Student: The target is small ribosomal subunit protein bS6, from an unclassified Candidatus Cloacimonadota.

Target sequence: MIKDYELMIMYTPKLKPEEADLANEAALNQLKEAGAEIIKTDPWGKRMLAYPIDKLQEAYYYVNYLKLDSLAVKDIQASFNINEKMIRHMFVALDSK

Starting nanobody, numbered sequentially along the chain: QVQLVETGGGLVQAGGSLRLSCAASGSSFSAYSMGWFRQAPGKEREFVATILKDVDLLYYADSVKGRFTISRDNGKNMVYLQMHSLKPEDTAIYYCAASGRFTLDDLSLFDYWGQGTQVTVSS

Modelled complex:
Amino acid sequence: MIKDYELMIMYTPKLKPEEADLANEAALNQLKEAGAEIIKTDPWGKRMLAYPIDKLQEAYYYVNYLKLDSLAVKDIQASFNINEKMIRHMFVALDSK
Amino acid sequence: QVQLVETGGGLVQAGGSLRLSCAASGSSFSAYSMGWFRQAPGKEREFVATILKDVDLLYYADSVKGRFTISRDNGKNMVYLQMHSLKPEDTAIYYCAASGRFTLDDLSLFDYWGQGTQVTVSS
């Protein structure tokens, strides 16, 4: 079933800005190979956000908007989980508003 | 749909503390990024703090870092803004807002707003 997703990816702040862009381009290409239609990408840049317990997390934050078959998500997540440049990723299905 | 009601505003002396609360009603509170914005007389509404949906990461305006803390209680459908070391410049109507998207300080992405609560900081 094709769904609209909001995909946040956090990349290690040890990258140069150009390297973070390339890392996200590689992630988008992998999504396209899995059948995704990329709607837009909202790069937040390098940000210092906080966890509720006063732990700071600096990262490059990208929010990617895409259409993808929900059956493809699990395999993509497995690939993202072993990506050394990614600290964290989160697929959130959007409602059909 | 989510409905938001702020409480906890009031008059406080400079250097004092207040805790604002935002009660959310409606479906799936944890699926919203929650924010606090404020509007002083004669000024545009400005960003104060955001707590992101799902991941609970926090982001603050530079003017409030170290003094204000945003938090949420998903069990009670509550968002809080703990304010310390208040200054006269913090005087404003404070608004709780909700977004169905990941967003930090982009006011245009917050679709649901409370009525606001007045905070007045006297010197």

Tutor: All structures here are computed rather than measured, as is every verdict on whether a change strengthens, weakens or maintains binding.

Student: What does D54K+V55I+L57Y do in the binder's CDR2?

Tutor: It is predicted to improve binding. K54 rests against target M90 and V92, which the shorter aspartate only grazed, and I55 keeps valine's contacts with target R88 and M90. Y57 still lies against target M10, L49, Y51 and Y61, adding contact with Q57 and a hydrogen bond to R88. In CDR3, binder L104 also reaches target L49. Fuller packing may explain the gain, though no replacement can be credited individually. This becomes the working design.

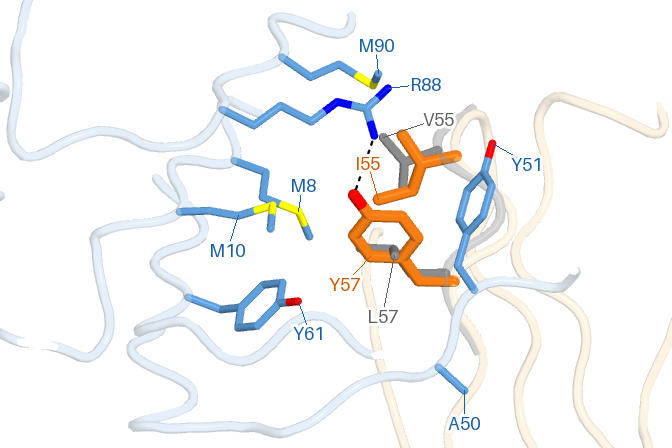
L57Y and V55I near target M10, Y51, Y61, R88 and M90, with old side chains gray, new ones orange and target residues blue. Dashes in these pictures mark polar contacts in a single prediction; the text counts only contacts that most of the models share.

Student: What about L104R, in CDR3?

Tutor: The modelled interface deteriorates sharply, and the nanobody has no reliable placement. The leucine lay against target W44, R47 and L49. Arginine probably suits this spot poorly because it brings a positive charge to a largely hydrophobic patch that already has one.

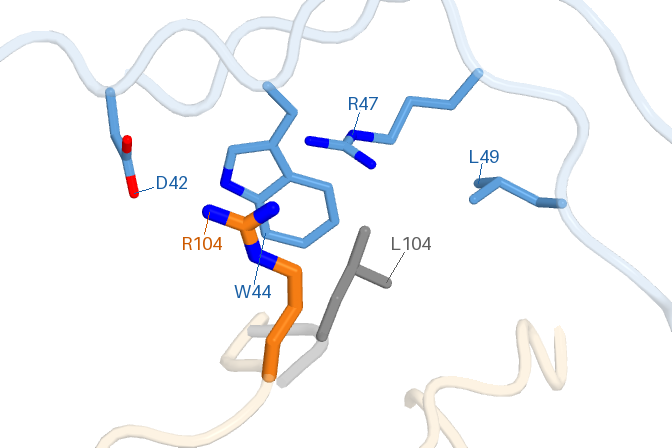
L104R with target D42, W44, R47 and L49.

Student: And D56F, in CDR2?

Tutor: That is predicted to be deleterious. The binder's aspartate sat against target P52, whereas phenylalanine only brushes P52 and A50. The ring seems to find little surface to bury, so we keep D56.

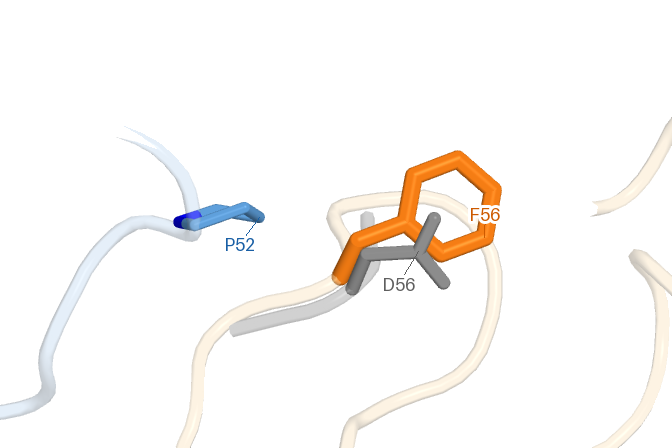
D56F beside target P52.

Student: How does D56F+T103V+L104R fare?

Tutor: It is predicted to be severely damaging, with no dependable binding arrangement. D56F and L104R are each unfavorable alone, so we learn little about binder T103, which had only marginal contact with target W44.

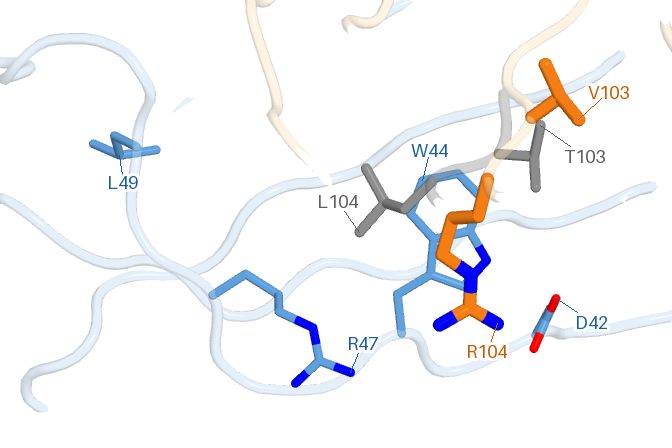
L104R and T103V near target W44, R47 and L49.

Student: What happens with L58P+S99T+L104R?

Tutor: Predicted binding falls steeply, and the model cannot settle on a complex. Binder L58 formed a main-chain hydrogen bond with target A50, which proline, rigid and lacking an amide hydrogen, could disturb. Binder S99 had no consistent target contact. However, L104R alone could account for the result.

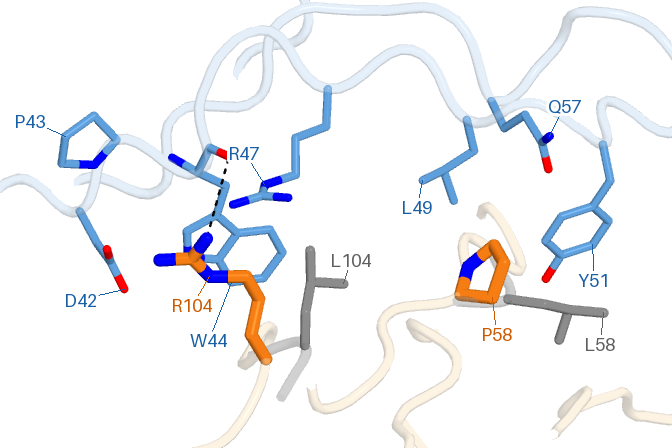
L104R and L58P with target W44, R47, L49 and Y51.

Student: And K54R+Y57L+L104R?

Tutor: This is predicted to impair binding greatly, leaving the orientation uncertain. K54R keeps a positive charge at the position beside target M90 and V92, while Y57L removes the hydroxyl that bonded to target R88. With L104R present, neither can be judged. The working design stays unchanged.

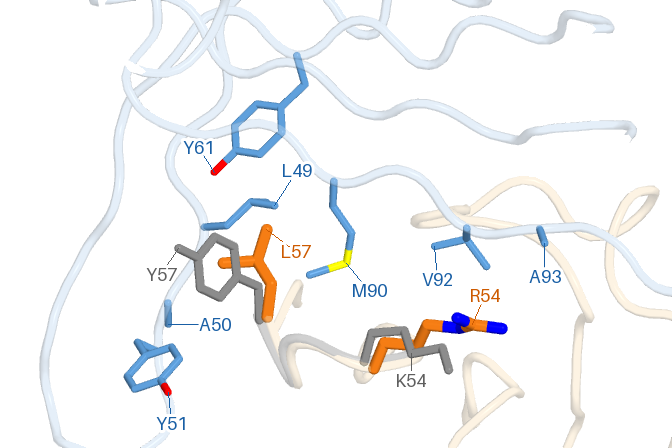
Y57L and K54R near target L49, Y51, Y61, M90 and V92, with the variant overlaid on the earlier design's pose.

Student: What is the prediction for D56E+Y59R+R101V?

Tutor: It is strongly deleterious in the model, and no trustworthy complex emerges. Binder D56 touched target P52, and binder R101 touched target Y65. Binder Y59 hydrogen-bonded to target R47 and leaned on L49. Putting arginine there could replace that bond with repulsion, although the three changes cannot be separated.

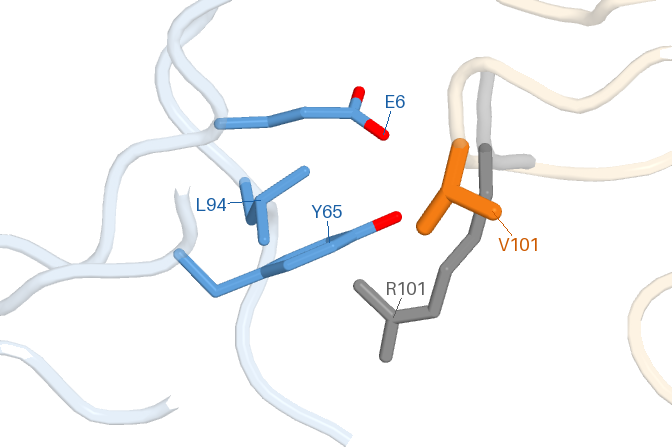
R101V near target E6, Y65 and L94.

Student: What about L52F alone, in CDR2?

Tutor: It is predicted to be highly damaging, with no convincing placement on the target. The binder's leucine lay against target W44. Phenylalanine is also hydrophobic, so the likely problem is shape: a broad, rigid ring may not fit where leucine does.

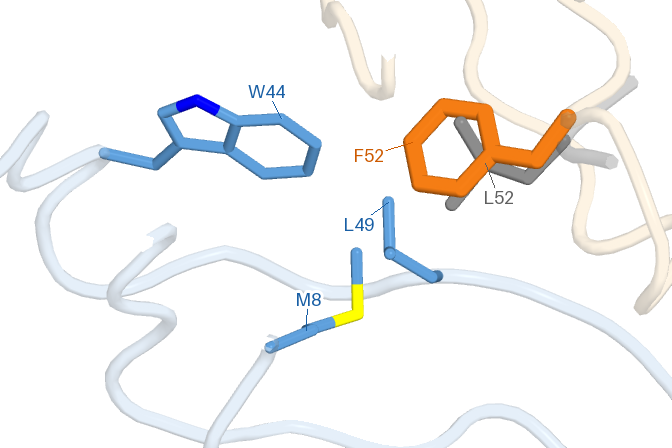
L52F with target M8, W44 and L49.

Student: How does Y57L+S99A+F102W turn out?

Tutor: The modelled interface improves. In CDR3, W102 keeps phenylalanine's backbone hydrogen bond to target E6 and its packing against E6, M8, W44 and V92. It gives up target V63 but reaches L7 and M90, while binder K54 loses M90. L57 retains tyrosine's contacts except those with target Q57 and R88, and A99, like serine, makes no lasting contact. The larger ring plausibly covers this hydrophobic surface better, but this variant alone cannot show that. All three replacements enter the working design.

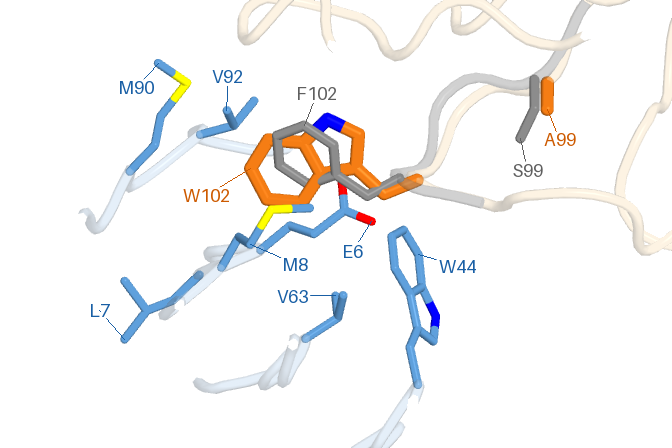
F102W and S99A, shown with target E6, L7, M8, W44, V63, M90 and V92.

Student: What does K53R+L58Q+R101I do?

Tutor: It is predicted to impair binding. R53 preserves lysine's salt bridge with target E6 and adds a hydrogen bond to the backbone of A93. Q58 keeps the main-chain bond to target A50 but loses Y51. I101 removes a positive charge near target K40, yet only skims Y65, where arginine made firm contact.

Elsewhere, binder I55 trades target R88 for M8, binder L57 loses target Y61, and binder W102 loses target M90. The lost packing may outweigh the polar gains, so the working design stands.

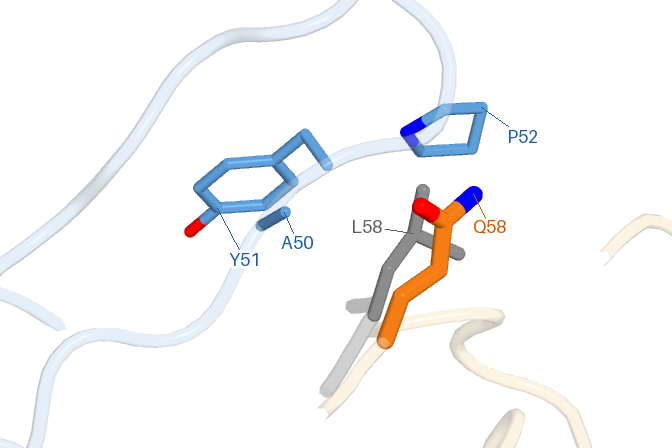
L58Q beside target A50, Y51 and P52.

Student: And D56E+Y59W+L104P?

Tutor: The modelled interface deteriorates greatly. E56, like aspartate in this design, only grazes target A50 and P52, and P104 keeps leucine's contacts with target W44 and R47. W59 still touches target L49 but loses the hydrogen bond to R47, which now forms a salt bridge with binder D105.

Binder L57 exchanges target Y61 for M8, while binder I55 and W102 lose target R88 and L7, respectively. These losses may contribute, but they do not clearly explain so large a drop.

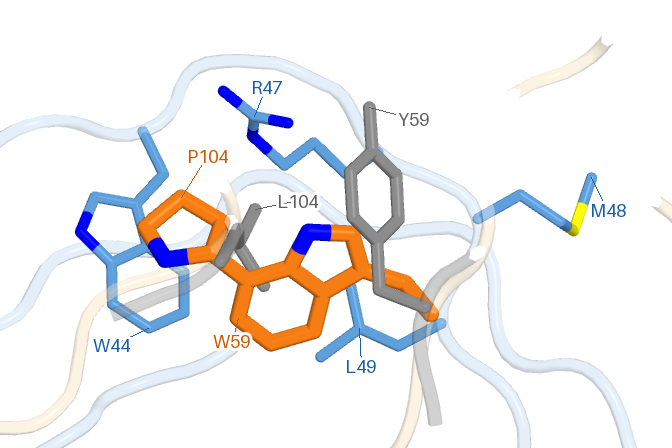
Y59W and L104P with target W44, R47, M48 and L49.

Student: What about L58I?

Tutor: That is predicted to be advantageous. Isoleucine maintains the main-chain bond and packing with target A50, and touches P52 instead of Y51. Binder D56 also settles against target P52. Branching closer to the backbone may help this stretch of CDR2 fit the target's strand and adjoining loop. I58 joins the working design.

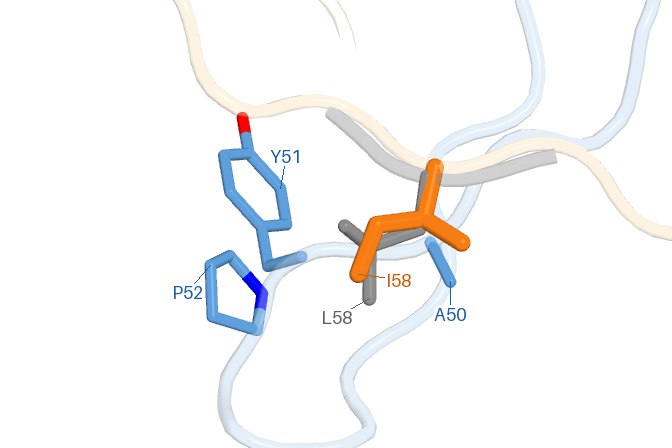
L58I next to target A50, Y51 and P52.

Student: How does L57Y+I58P+L104R compare with that?

Tutor: It is predicted to be very damaging, and the nanobody's position becomes uncertain. Tyrosine has been accommodated at binder position 57 before, beside target L49 and Y51. Suspicion therefore falls more on proline, where the backbone bonds to target A50, and on arginine near target R47.

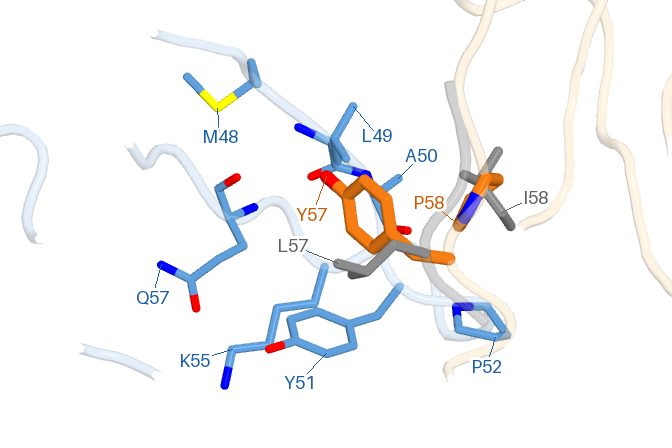
L57Y and I58P near target L49, A50, Y51 and P52, with the variant superimposed on the earlier design's pose.

Student: What does L104R do by itself in the current working design?

Tutor: It is predicted to be deleterious, though less drastically than before, and this time there is a complex to inspect. R104 still touches target W44 but loses leucine's packing against R47 and L49, and its charge sits close to that of R47. Binder Y59 also loses its hydrogen bond to target R47. This supports the idea of repulsion, and L104 stays.

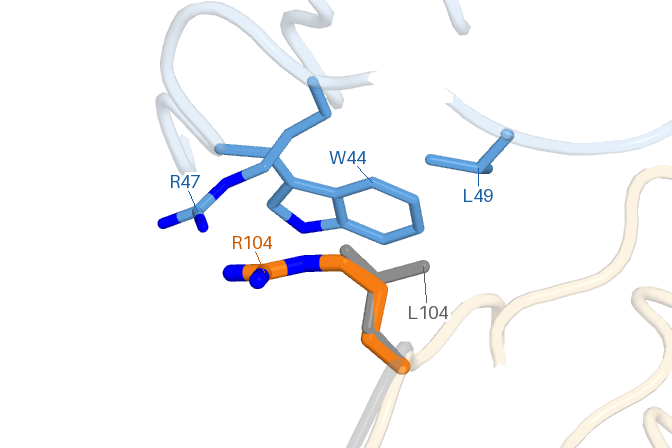
L104R against target W44, R47 and L49.

Student: And the reversion W102F?

Tutor: The modelled interface deteriorates. Phenylalanine keeps the backbone bond to target E6 and regains V63, but loses L7 and M90, even though binder K54 recovers its contact with target M90. This isolates position 102 and shows that the predictions prefer tryptophan, probably for its broader coverage. W102 is retained.

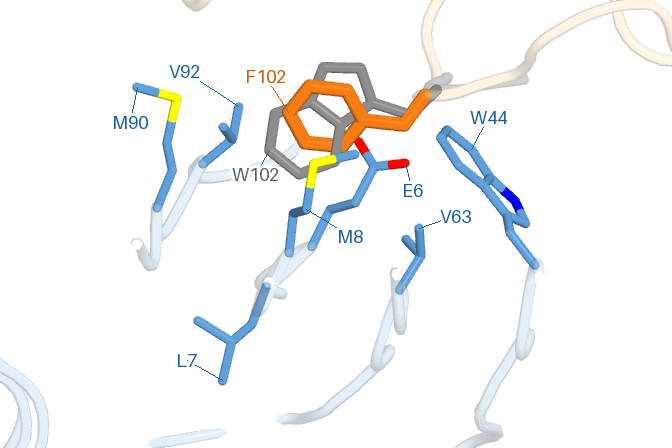
W102F among target E6, L7, M8, W44, V63, M90 and V92.

Student: What happens with D56I+L57I+I58D?

Tutor: Binding is predicted to weaken. I56 only skims target A50, Y51 and P52, where aspartate rested on P52. I57 keeps target L49 and Y51 but loses M10 and Y61, suggesting it lacks leucine's reach. D58 holds the main-chain bond to target A50 without isoleucine's packing on A50 and P52, and binder L104 loses target L49. Thinner hydrophobic contact is a plausible shared cause.

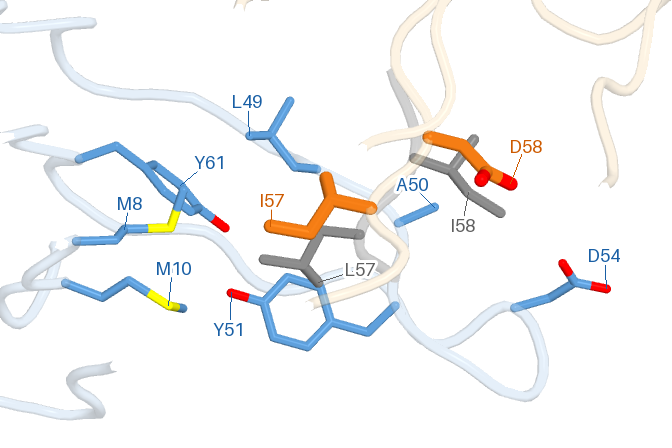
L57I and I58D with target M10, L49, A50, Y51 and Y61.

Student: What about I55Y+I58F+L104V?

Tutor: It is predicted to impair binding severely, and no credible arrangement is found. Rings replace the binder's isoleucines that met target R88 and M90 on one side and A50 and P52 on the other. Valine shortens the side chain that touched target W44, R47 and L49. Crowding or lost reach could be responsible, but neither is isolated.

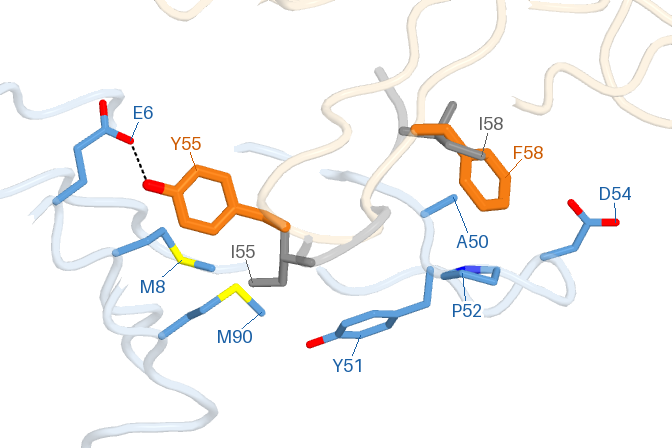
I58F and I55Y near target M8, A50, Y51, P52 and M90.

Student: And L52K+L57V+L104R?

Tutor: The modelled interface deteriorates drastically, with no well-defined complex. Both binder leucines that touched target W44 become positively charged, and valine may be too short to span target M10, L49, Y51 and Y61. L104R is unfavorable alone, so the others' shares are unknown. None is carried forward.

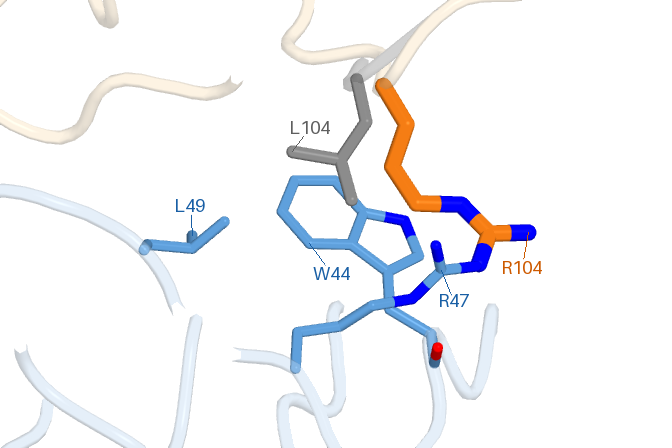
L104R near target W44, R47 and L49, with the variant placed over the earlier design's pose.

Student: Which design comes out best overall?

Tutor: The working design, carrying D54K+V55I+L58I+S99A+F102W. It is predicted to bind far better than the start, although its modelled interface is only moderately certain.

Final sequence: QVQLVETGGGLVQAGGSLRLSCAASGSSFSAYSMGWFRQAPGKEREFVATILKKIDLIYYADSVKGRFTISRDNGKNMVYLQMHSLKPEDTAIYYCAAAGRWTLDDLSLFDYWGQGTQVTVSS

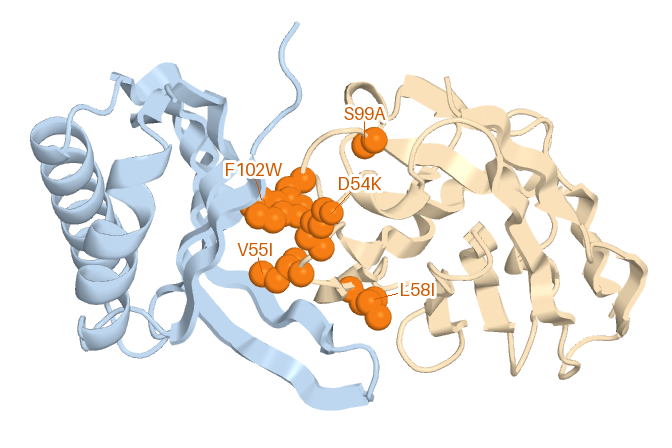
The whole final complex, with the target pale blue, the binder pale orange and side chains that differ from the start as orange spheres.

Student: So what does this target want from a binder?

Tutor: The predictions favor closely fitted hydrophobic side chains from CDR2 and CDR3 against the target's strands. Single replacements give the clearest evidence. Binder position 102 prefers tryptophan to phenylalanine, spreading over target L7, M8, W44, M90 and V92. Positions 52 and 104 do well with leucine against target W44, and position 58 prefers isoleucine to leucine beside target A50 and P52.

The favored design also has binder L57 across target M10, L49, Y51 and Y61, I55 against target R88 and M90, and K54 against target V92, though these choices are not tested individually. Its polar anchors are binder K53 with target E6, binder Y59 with target R47, and backbone bonds from binder positions 58 and 102 to target A50 and E6.

The predictions argue against arginine at binder position 104, near target R47, and phenylalanine at 52 or 56. More tentatively, they discourage replacing Y59, shortening L57, or putting proline or a polar side chain at 58. Extra bulk appears to help only where the target offers room and surface to cover.